Interviewer: The target is CorA, a magnesium and cobalt transport protein from Verrucomicrobiota, possibly just one domain of it. The site spans a helical patch and neighboring strands and loops.

Here is the target: MIRSLAFTTQGRLHTENVETFLMPTLLSDTNLFLWIDLENPTPEESKFVLEELFHFHPLSIEDCVKASPSPKVEEFQPKDDDRFASYLFMVIHAVDYNRKDGVFGTNELNFFLGKNFLVTYHEGTLRSVALTEERAIKGTMHIARARSCGAQSSRCHRGQLQTGAG

And here is the starting binder, a nanobody: QVQLVESGGGLVQAGGSLRLSCAASGSVNSSWIYGWYRQAPGKQRDFLAVISGDGSTRYADSVKGRFTISRDNAKNTAYLQMNSLKVEDTAVYYCAAGDTDNYDNFYWGQGTQVTVSS

The two are predicted to dock like this:
């Protein structure tokens, strides 16, 4: 499933669930911040977002779609084609409650964070991601603030990880 | 209210060139963006190119190096120069325009047919 949220520079929700053929247009507008969430994506959805839309590095894509046993943070520079300046690829293991078995499990959460975009990739439903989307829709979170996500990406992600400890 | 009218479509042989125009009328200004898209029969609409108010551009990989988007703010017109046309470029071509801060009010033309024969 692909879900998307576009935010203004003031952090207000501009558009929810953009048509896929408009995503390149919105990404070209540096006054917008686009969050694309891939929850249990099909191979076709993964290919469209990770390869066709963003052209992320093949190693990042491989680590994203295959189970990764350890968390990681890697910085990638774009090719000389003007698509995106750079991005951080991150893998985090979030703790979440498995309602079916009544026990805590862990889920791999993958992030691709660039100047004006965030792509999240996860299998299964993560409470921390769902809650963050709800807050962003209600206007209670600023994802597009220049001072926060570029320099403070670990704080943003650590806040999301701590919700899983409940 | 804004209206967009595409023109310049037609029949062309593979390897040929066409130039599409998108004339905007109504309450447009130089900060608006223009985009070109296309839809082949039975397929989803595809992004081709966009030009922002500051003149910056973005292209789909399938057309990069062959197609060039441009704009003339005095005429409120965007252009798509299409070179080295292939049979796979056969589609209805659509222009869209709107404010960068309000994609809910993205205006669309009715489309112009481009047919590339081998």
């Amino acid at each position: 499933m692909i879900r998307s949220l576009a935010f203004t520079t003031q952090g207000r929700l501009h558009t929810e669930n953009v048509e896929t053929f408009l995503m390149p247009t919105l990404l070209s507008d540096t006054n917008l911040f686009l969050w694309i969430d891939l929850e249990n994506p099909t191979p076709e959805e993964s290919k469209f977002v990770l390869e066709e839309l963003f052209h992320f590095h093949p190693l990042s894509i491989e680590d994203c779609v295959k189970a990764s046993p350890s968390p990681k943070v890697e910085e990638f520079q774009p090719k000389d084609d003007d698509r995106f300046a750079s991005y951080l690829f991150m893998v985090i293991h979030a703790v979440d409650y498995n309602r079916k078995d009544g026990v805590f499990g862990t889920n791999e959460l993958n992030f691709f964070l660039g100047k004006n975009f965030l792509v999240t990739y996860h299998e299964g439903t993560l409470r921390s991601v769902a809650l963050t989307e709800e807050r962003a829709i209600k206007g209670t979170m600023h994802i597009a603030r220049a001072r926060s996500c570029g320099a403070q990406s670990s704080r943003c992600h650590r806040g999301q990880l701590q919700t899983g400890a409940g | 209210q804004v209206q967009l009218v595409e023109s310049g479509g037609g029949l062309v042989q593979a390897g040929g060139s066409l130039r599409l125009s998108c004339a905007a009328s109504g309450s447009v200004n130089s900060s608006w963006i223009y985009g070109w898209y296309r839809q082949a029969p039975g397929k989803q609409r595809d992004f081709l190119a966009v030009i922002s108010g500051d003149g910056s551009t973005r292209y789909a990989d399938s057309v990069k190096g062959r197609f060039t988007i441009s704009r003339d703010n005095a005429k409120n017109t965007a252009y798509l120069q299409m070179n080295s046309l292939k049979v796979e470029d056969t589609a209805v071509y659509y222009c869209a325009a709107g404010d960068t801060d309000n994609y809910d009010n993205f205006y669309w033309g009715q489309g112009t047919q481009v047919t590339v024969s081998s």

How do they meet?

Designer: All structures and outcomes here come from computation, not measurement. Numbering is sequential along each chain, without an antibody scheme. The binder's framework residues Y37, R45, F47 and W108 cover target F21, L22 and P24. Its CDR2 loop meets target P24 and T25, while CDR3 reaches from that helix to target H14 and D29.

Interviewer: Suppose the binder acquires S52I. Which way would binding move?

Designer: Sharply downward, by prediction. In CDR2, S52 only grazes target S28, yet with isoleucine no reliable complex emerges. There may be too little room for a branched, nonpolar side chain.

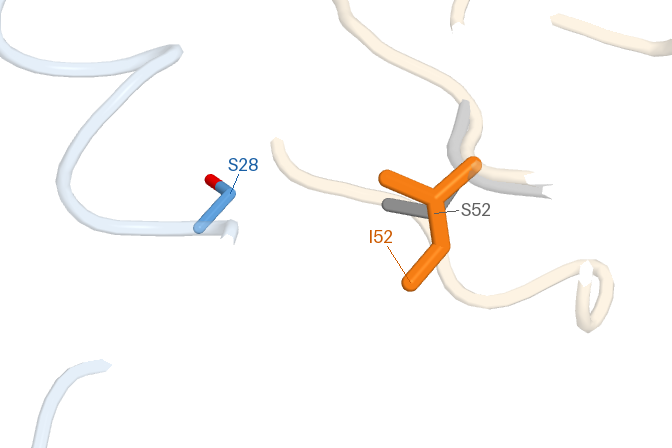
S52I is laid onto the earlier pose beside target S28, with the old side chain gray, the new one orange and the target blue. Throughout, dashed lines are the polar contacts of just the one model drawn; only those that persist from model to model count as bonds in the text.

Interviewer: I'm worried I33Q+R58H might wreck binding. Should I be?

Designer: Yes, binding is predicted to worsen greatly. I33 in CDR1 brushes target T25, and R58 in CDR2 rests on target P24. The variant has no convincing placement, and either swap could be responsible.

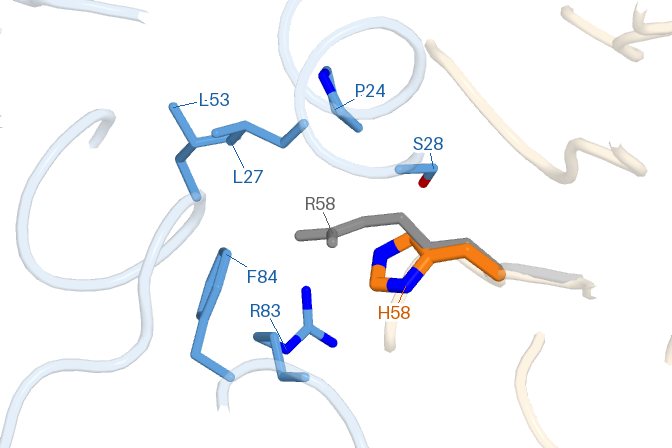
R58H is overlaid on the earlier pose near target P24, L53 and R83.

Interviewer: Does R58A make this a better binder?

Designer: No, it is predicted to be far worse. The arginine lying against target P24 shrinks to a methyl group, and the docking becomes uncertain. This single swap suggests that the long side chain matters.

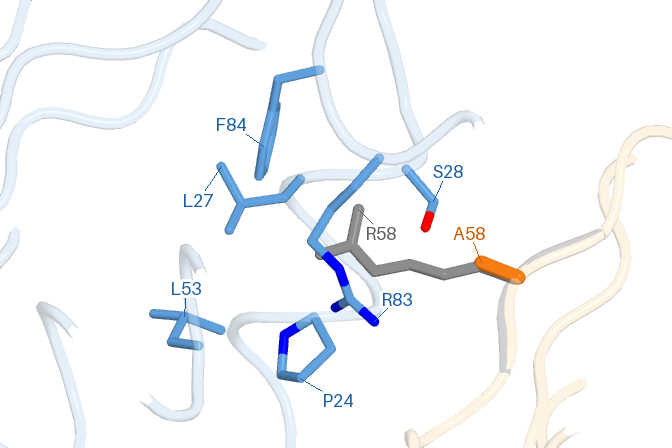
R58A is overlaid on the earlier pose near target P24, L27 and L53.

Interviewer: Is binding preserved in the Y103T+D104S variant?

Designer: Preserved and improved, in the prediction. In CDR3, T103 keeps the backbone hydrogen bond to target H14 but gives up tyrosine's packing against target H14 and L26. S104 settles against that histidine, which D104 only skimmed. Binder I33 also gains contact with target D29, and binder D101 hydrogen-bonds to target N31. Smaller side chains may let the loop sit closer, though neither swap can be credited alone. Both carry forward in the best design so far.

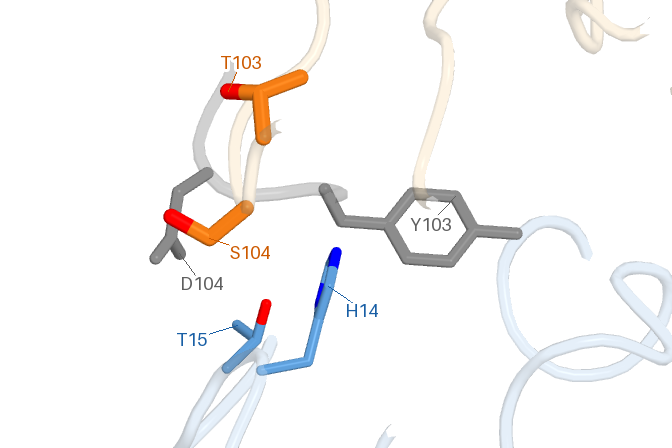
Y103T+D104S appears by target H14 and T15, with the old binder laid onto the new pose.

Interviewer: Can I order V50M+R58Y+F106L without worrying about losing binding?

Designer: No, predicted binding drops steeply. In the best design so far, V50 touches target T25, F106 covers target T25 and L26, and R58 lies against target P24 and L53, hydrogen-bonding to the latter's backbone. With all three replaced, the binder finds no dependable position.

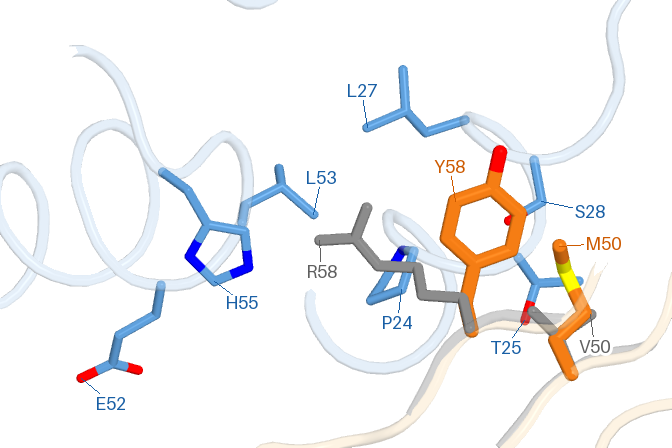
R58Y and V50M are overlaid on the earlier pose near target P24, T25 and L53.

Interviewer: True or false: T100H strengthens binding.

Designer: False; modelled binding gets much weaker. T100 in CDR3 hydrogen-bonds to target D29, nestles against target D29 and L32, and bonds through its backbone to target H14. Histidine leaves the complex unresolved, perhaps because its ring does not fit this arrangement of the loop.

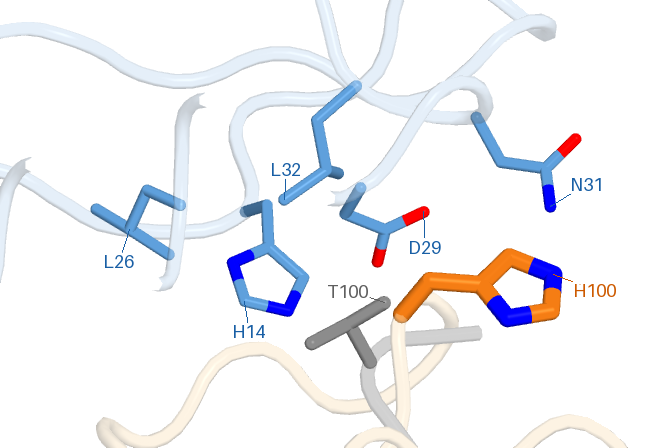
T100H is shown with target H14, D29 and L32.

Interviewer: If the best design so far takes on V50I+R58H+F106W, where does binding go?

Designer: A long way down, the prediction says. The original residues meet target P24, T25, L26 and L53, while the variant has no trustworthy pose. Extra bulk against the helix or the loss of arginine's reach could explain it.

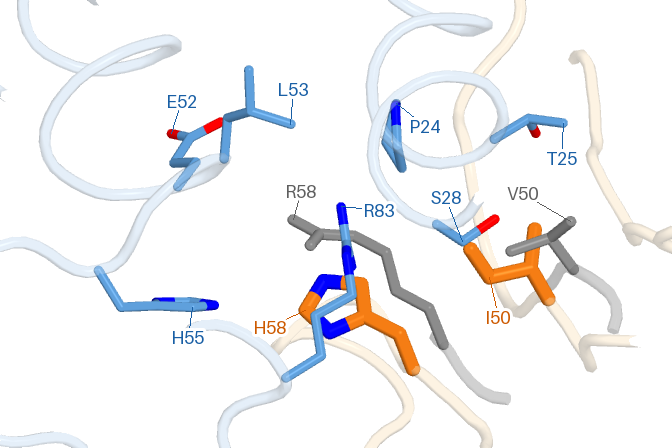
R58H and V50I are shown with target P24, T25 and L53.

Interviewer: Should I worry that I33P might ruin binding?

Designer: Yes, a large loss is predicted. I33 leans on target D29, and with proline the binder cannot be placed reliably. Proline restricts the backbone and lacks an amide hydrogen, which may not suit CDR1 in these surroundings.

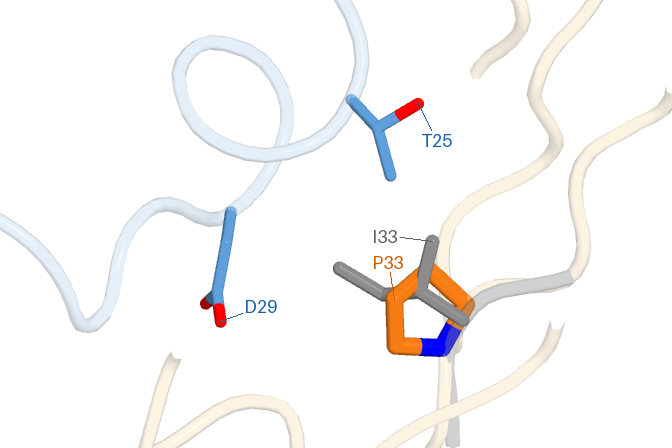
I33P is overlaid on the earlier pose near target T25 and D29.

Interviewer: Does F106V improve the binder?

Designer: No, it is expected to bind far worse. The F106 ring in CDR3 lies across target T25 and L26, and valine yields no clear binding mode. It is still hydrophobic, but probably too short to cover that surface.

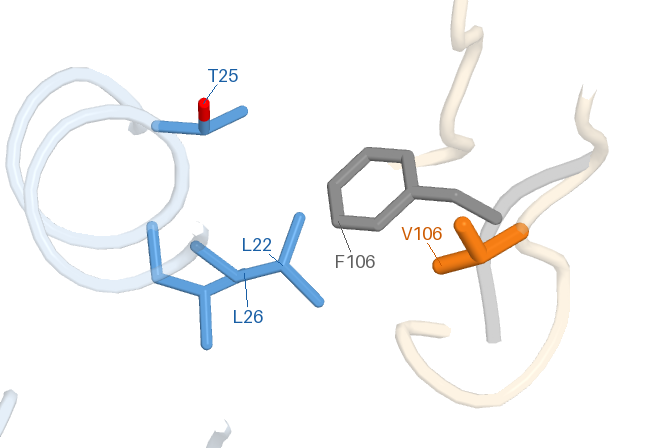
F106V is overlaid on the earlier pose near target L22, T25 and L26.

Interviewer: Does binding hold up with T100H+N102E?

Designer: No, predicted binding is reduced. H100 contacts target D29, N31 and L32 but lacks threonine's hydrogen bonds. E102 makes a backbone hydrogen bond to target H14, where N102 had no lasting contact, while binder D101 loses its bond to target N31. The lost bonds may outweigh the gains.

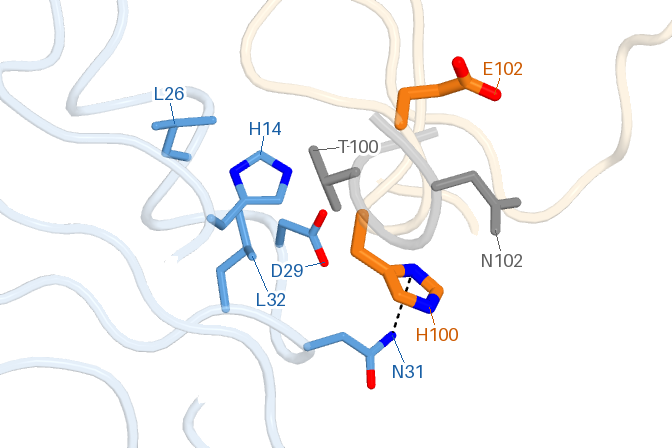
T100H+N102E is shown with target H14, D29, N31 and L32.

Interviewer: Could I order R58G without risking binding?

Designer: No, binding is expected to fall heavily. Glycine has no side chain to replace arginine's packing against target P24 and L53 or its bond to the target backbone, and no credible complex forms.

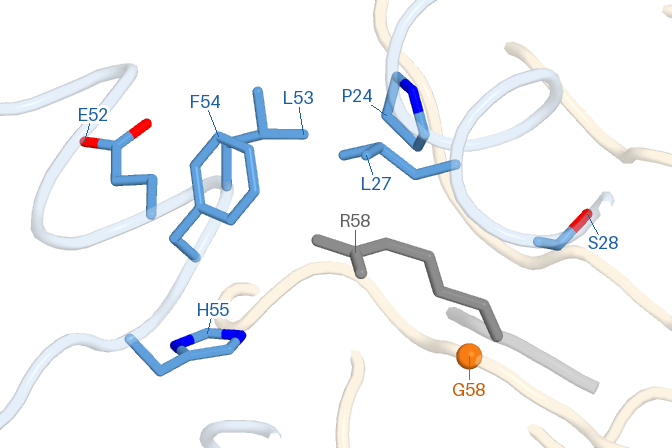
R58G is shown with target P24, E52 and L53.

Interviewer: True or false: I33T tightens binding.

Designer: False; computed binding is far weaker. Isoleucine sits against target D29, whereas threonine leaves the placement in doubt. Both branch close to the backbone, so branching alone seems insufficient, and nonpolar surface may matter.

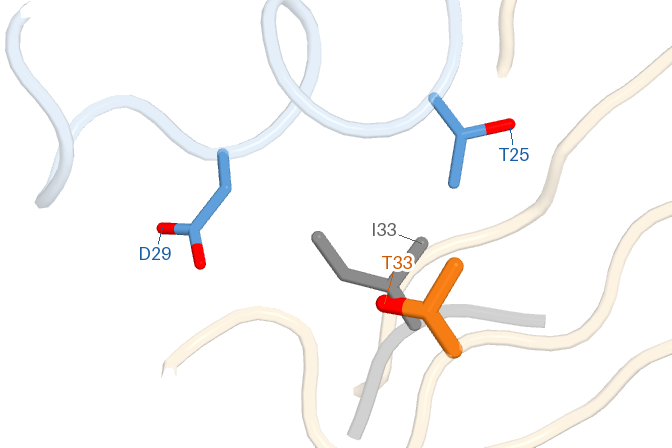
I33T is shown with target T25 and D29.

Interviewer: Imagine adding I33P+G98L+T103Y. Which direction does binding move?

Designer: Upward, according to the prediction. P33 keeps the contact with target D29 and adds target T25. L98 in CDR3 covers target T25 and L26, where glycine made no stable contact. The restored Y103 trades a backbone hydrogen bond for packing against target L13 and H14, and the backbones of binder D99, N102 and S104 now bond to that histidine. Binder T100 and D101 lose their bonds to target D29 and N31, and binder F106 leaves target T25.

Proline was harmful alone, so its effect appears to depend on the accompanying swaps, perhaps through a rearranged CDR3. All three carry forward in the best design so far.

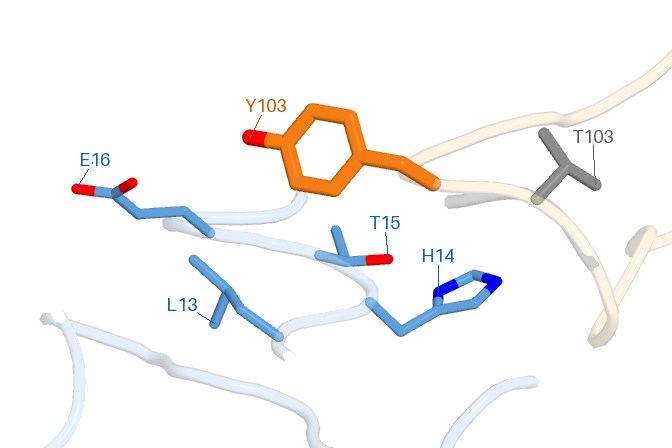
T103Y appears by target L13 and H14, with the old binder laid onto the new pose.

Interviewer: I'm uneasy that R58Y+F106L could damage binding. Should I be?

Designer: Yes, it is predicted to worsen severely. Y58 keeps target P24, exchanges packing against target L53 for H55 and R83, and bonds to the backbone of target E52 and L53. F106 spanned target V18, L22 and L26, but leucine reaches only L22. The binder shifts, losing the bonds from S52 to target S28 and from D99 to target H14. Tyrosine's new contacts apparently cannot make up the difference.

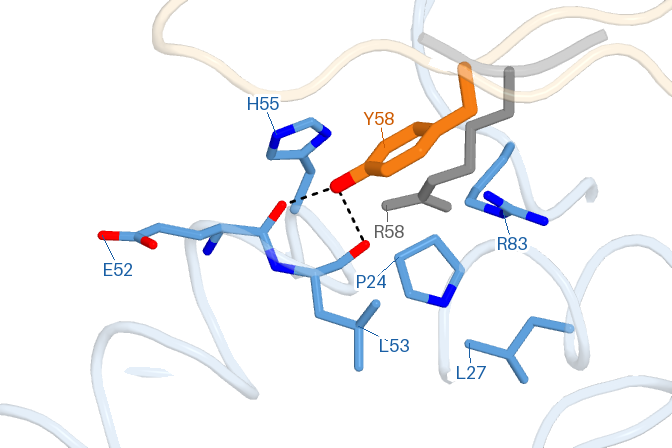
R58Y is shown with target P24, E52, L53, H55 and R83.

Interviewer: Does R58Y+D99K+S104Y give a better binder?

Designer: No, a much worse one, as modelled. Y58 again bonds to the target backbone, and also to target H55, but lacks arginine's packing against target L53. K99 loses steady contact, and Y104 lies against target T15 and L26. Neither keeps its backbone bond to target H14, and binder S52 loses its bond to target S28. A loosened CDR3 is one plausible cause.

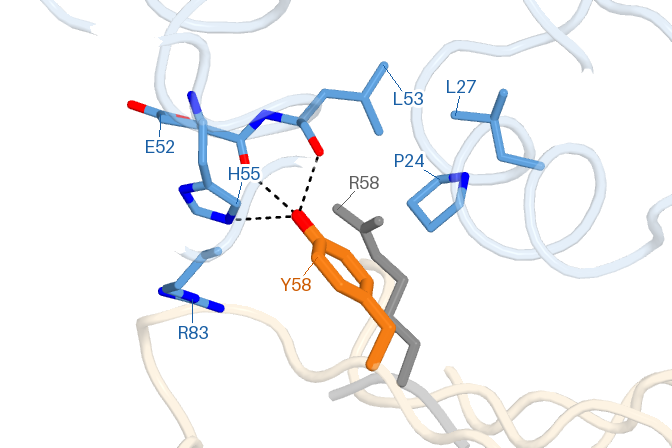
R58Y is shown with target P24, E52, L53 and H55.

Interviewer: Is binding maintained with R58K+N105T?

Designer: No, it is reduced in the prediction. Lysine keeps the positive charge but only grazes target L53, losing arginine's packing and hydrogen bond. T105 gives up asparagine's faint contact with target H14. Charge alone seems insufficient at binder position 58, although the second swap may contribute.

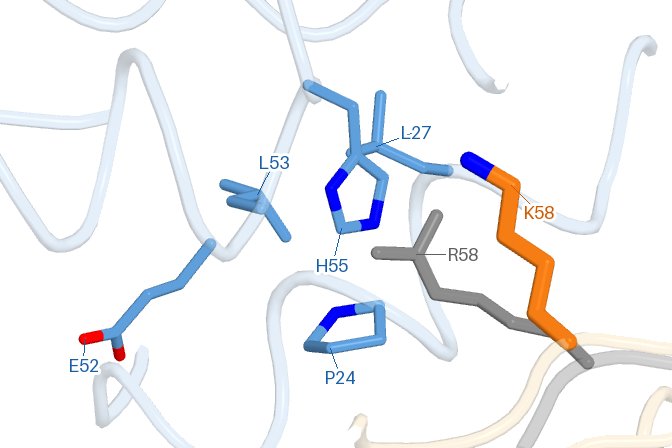
R58K is shown with target P24, E52 and L53.

Interviewer: Can I order T100H on the best design so far without fear of losing binding?

Designer: Yes, binding is predicted to improve. By now T100 only skims target T8, H14, D29 and L32. Histidine hydrogen-bonds to target D29 and presses against target D29, N31 and L32. Binder L98 also gains target D29, while binder P33 leaves target T25. Earlier, this swap removed a well-engaged threonine. Here it seems to fill a loose spot at little cost, and it carries forward.

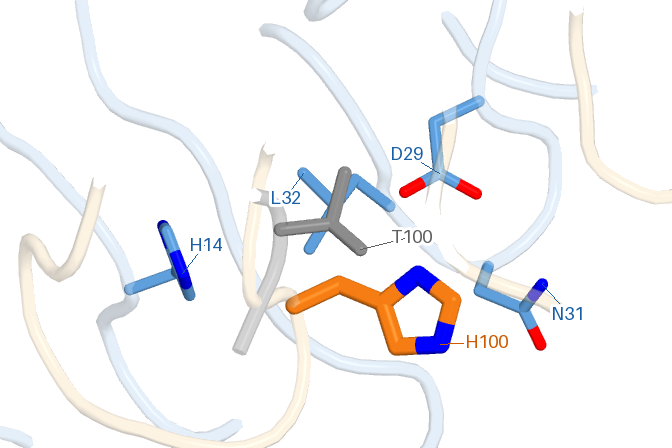
T100H is shown with target H14, D29, N31 and L32.

Interviewer: True or false: D101A+S104Y+F106L strengthens binding.

Designer: False; predicted binding is much weaker. A101 gains a backbone hydrogen bond to target R12, which aspartate hardly reached. But Y104 loses serine's backbone pairing with target H14, and L106 keeps target L22 while losing L26. Binder L98 and Y103 also slip off target T25 and L13, respectively. The losses spread along CDR3, so no single swap takes the blame.

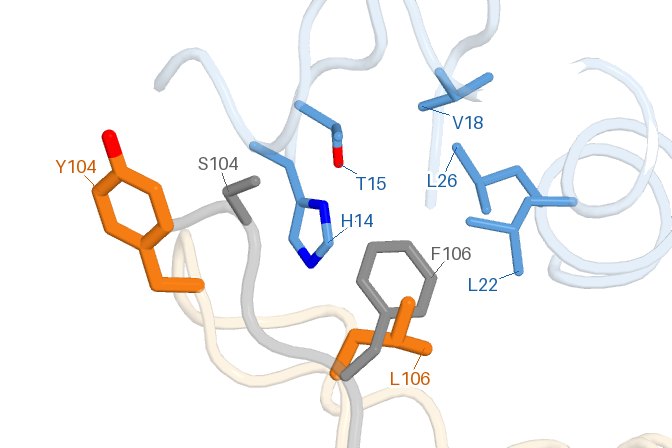
F106L and S104Y are shown with target H14, L22 and L26.

Interviewer: Which design is best overall?

Designer: The one carrying I33P+G98L+T100H+D104S, with Y103 back as it began. It has a confidently modelled interface and is predicted to bind far better than the start.

Its sequence is: QVQLVESGGGLVQAGGSLRLSCAASGSVNSSWPYGWYRQAPGKQRDFLAVISGDGSTRYADSVKGRFTISRDNAKNTAYLQMNSLKVEDTAVYYCAALDHDNYSNFYWGQGTQVTVSS

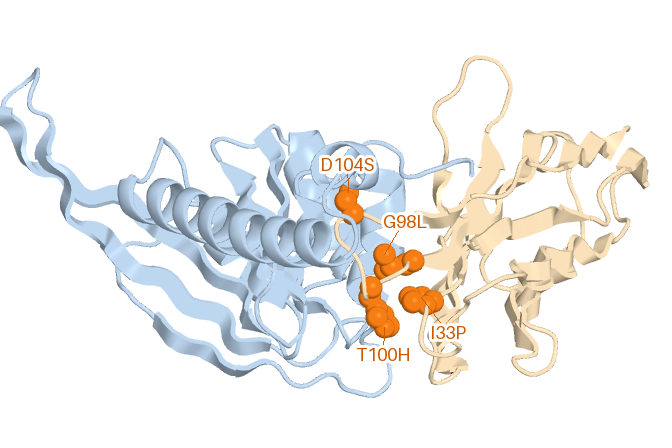
The final complex shows the target in pale blue and the binder in pale orange, with side chains that differ from the start as orange spheres.

Interviewer: So what does this target want from a binder?

Designer: The predictions favor hydrophobic cover for the target helix from F21 to L26, supplied by the binder's Y37, F47, V50, L98, F106 and W108, although the framework positions are never varied. They favor arginine at binder position 58, long enough to lie along target P24 and bond to the backbone of target E52 and L53. Small, polar S52 suits the spot beside target S28.

In CDR3, they favor backbone hydrogen bonds from D99, N102 and S104 to target H14, with the binder's Y103 ring alongside. Binder P33 and H100 suit the area around target D29, but appear in improved designs only together with L98 and Y103.

They disfavor isoleucine at binder position 52, polar side chains at 33, and every variant that replaces R58 or F106 or puts tyrosine at 104, though many of those swaps come bundled with others. A swap that fares poorly may still deserve another look once its neighbors change.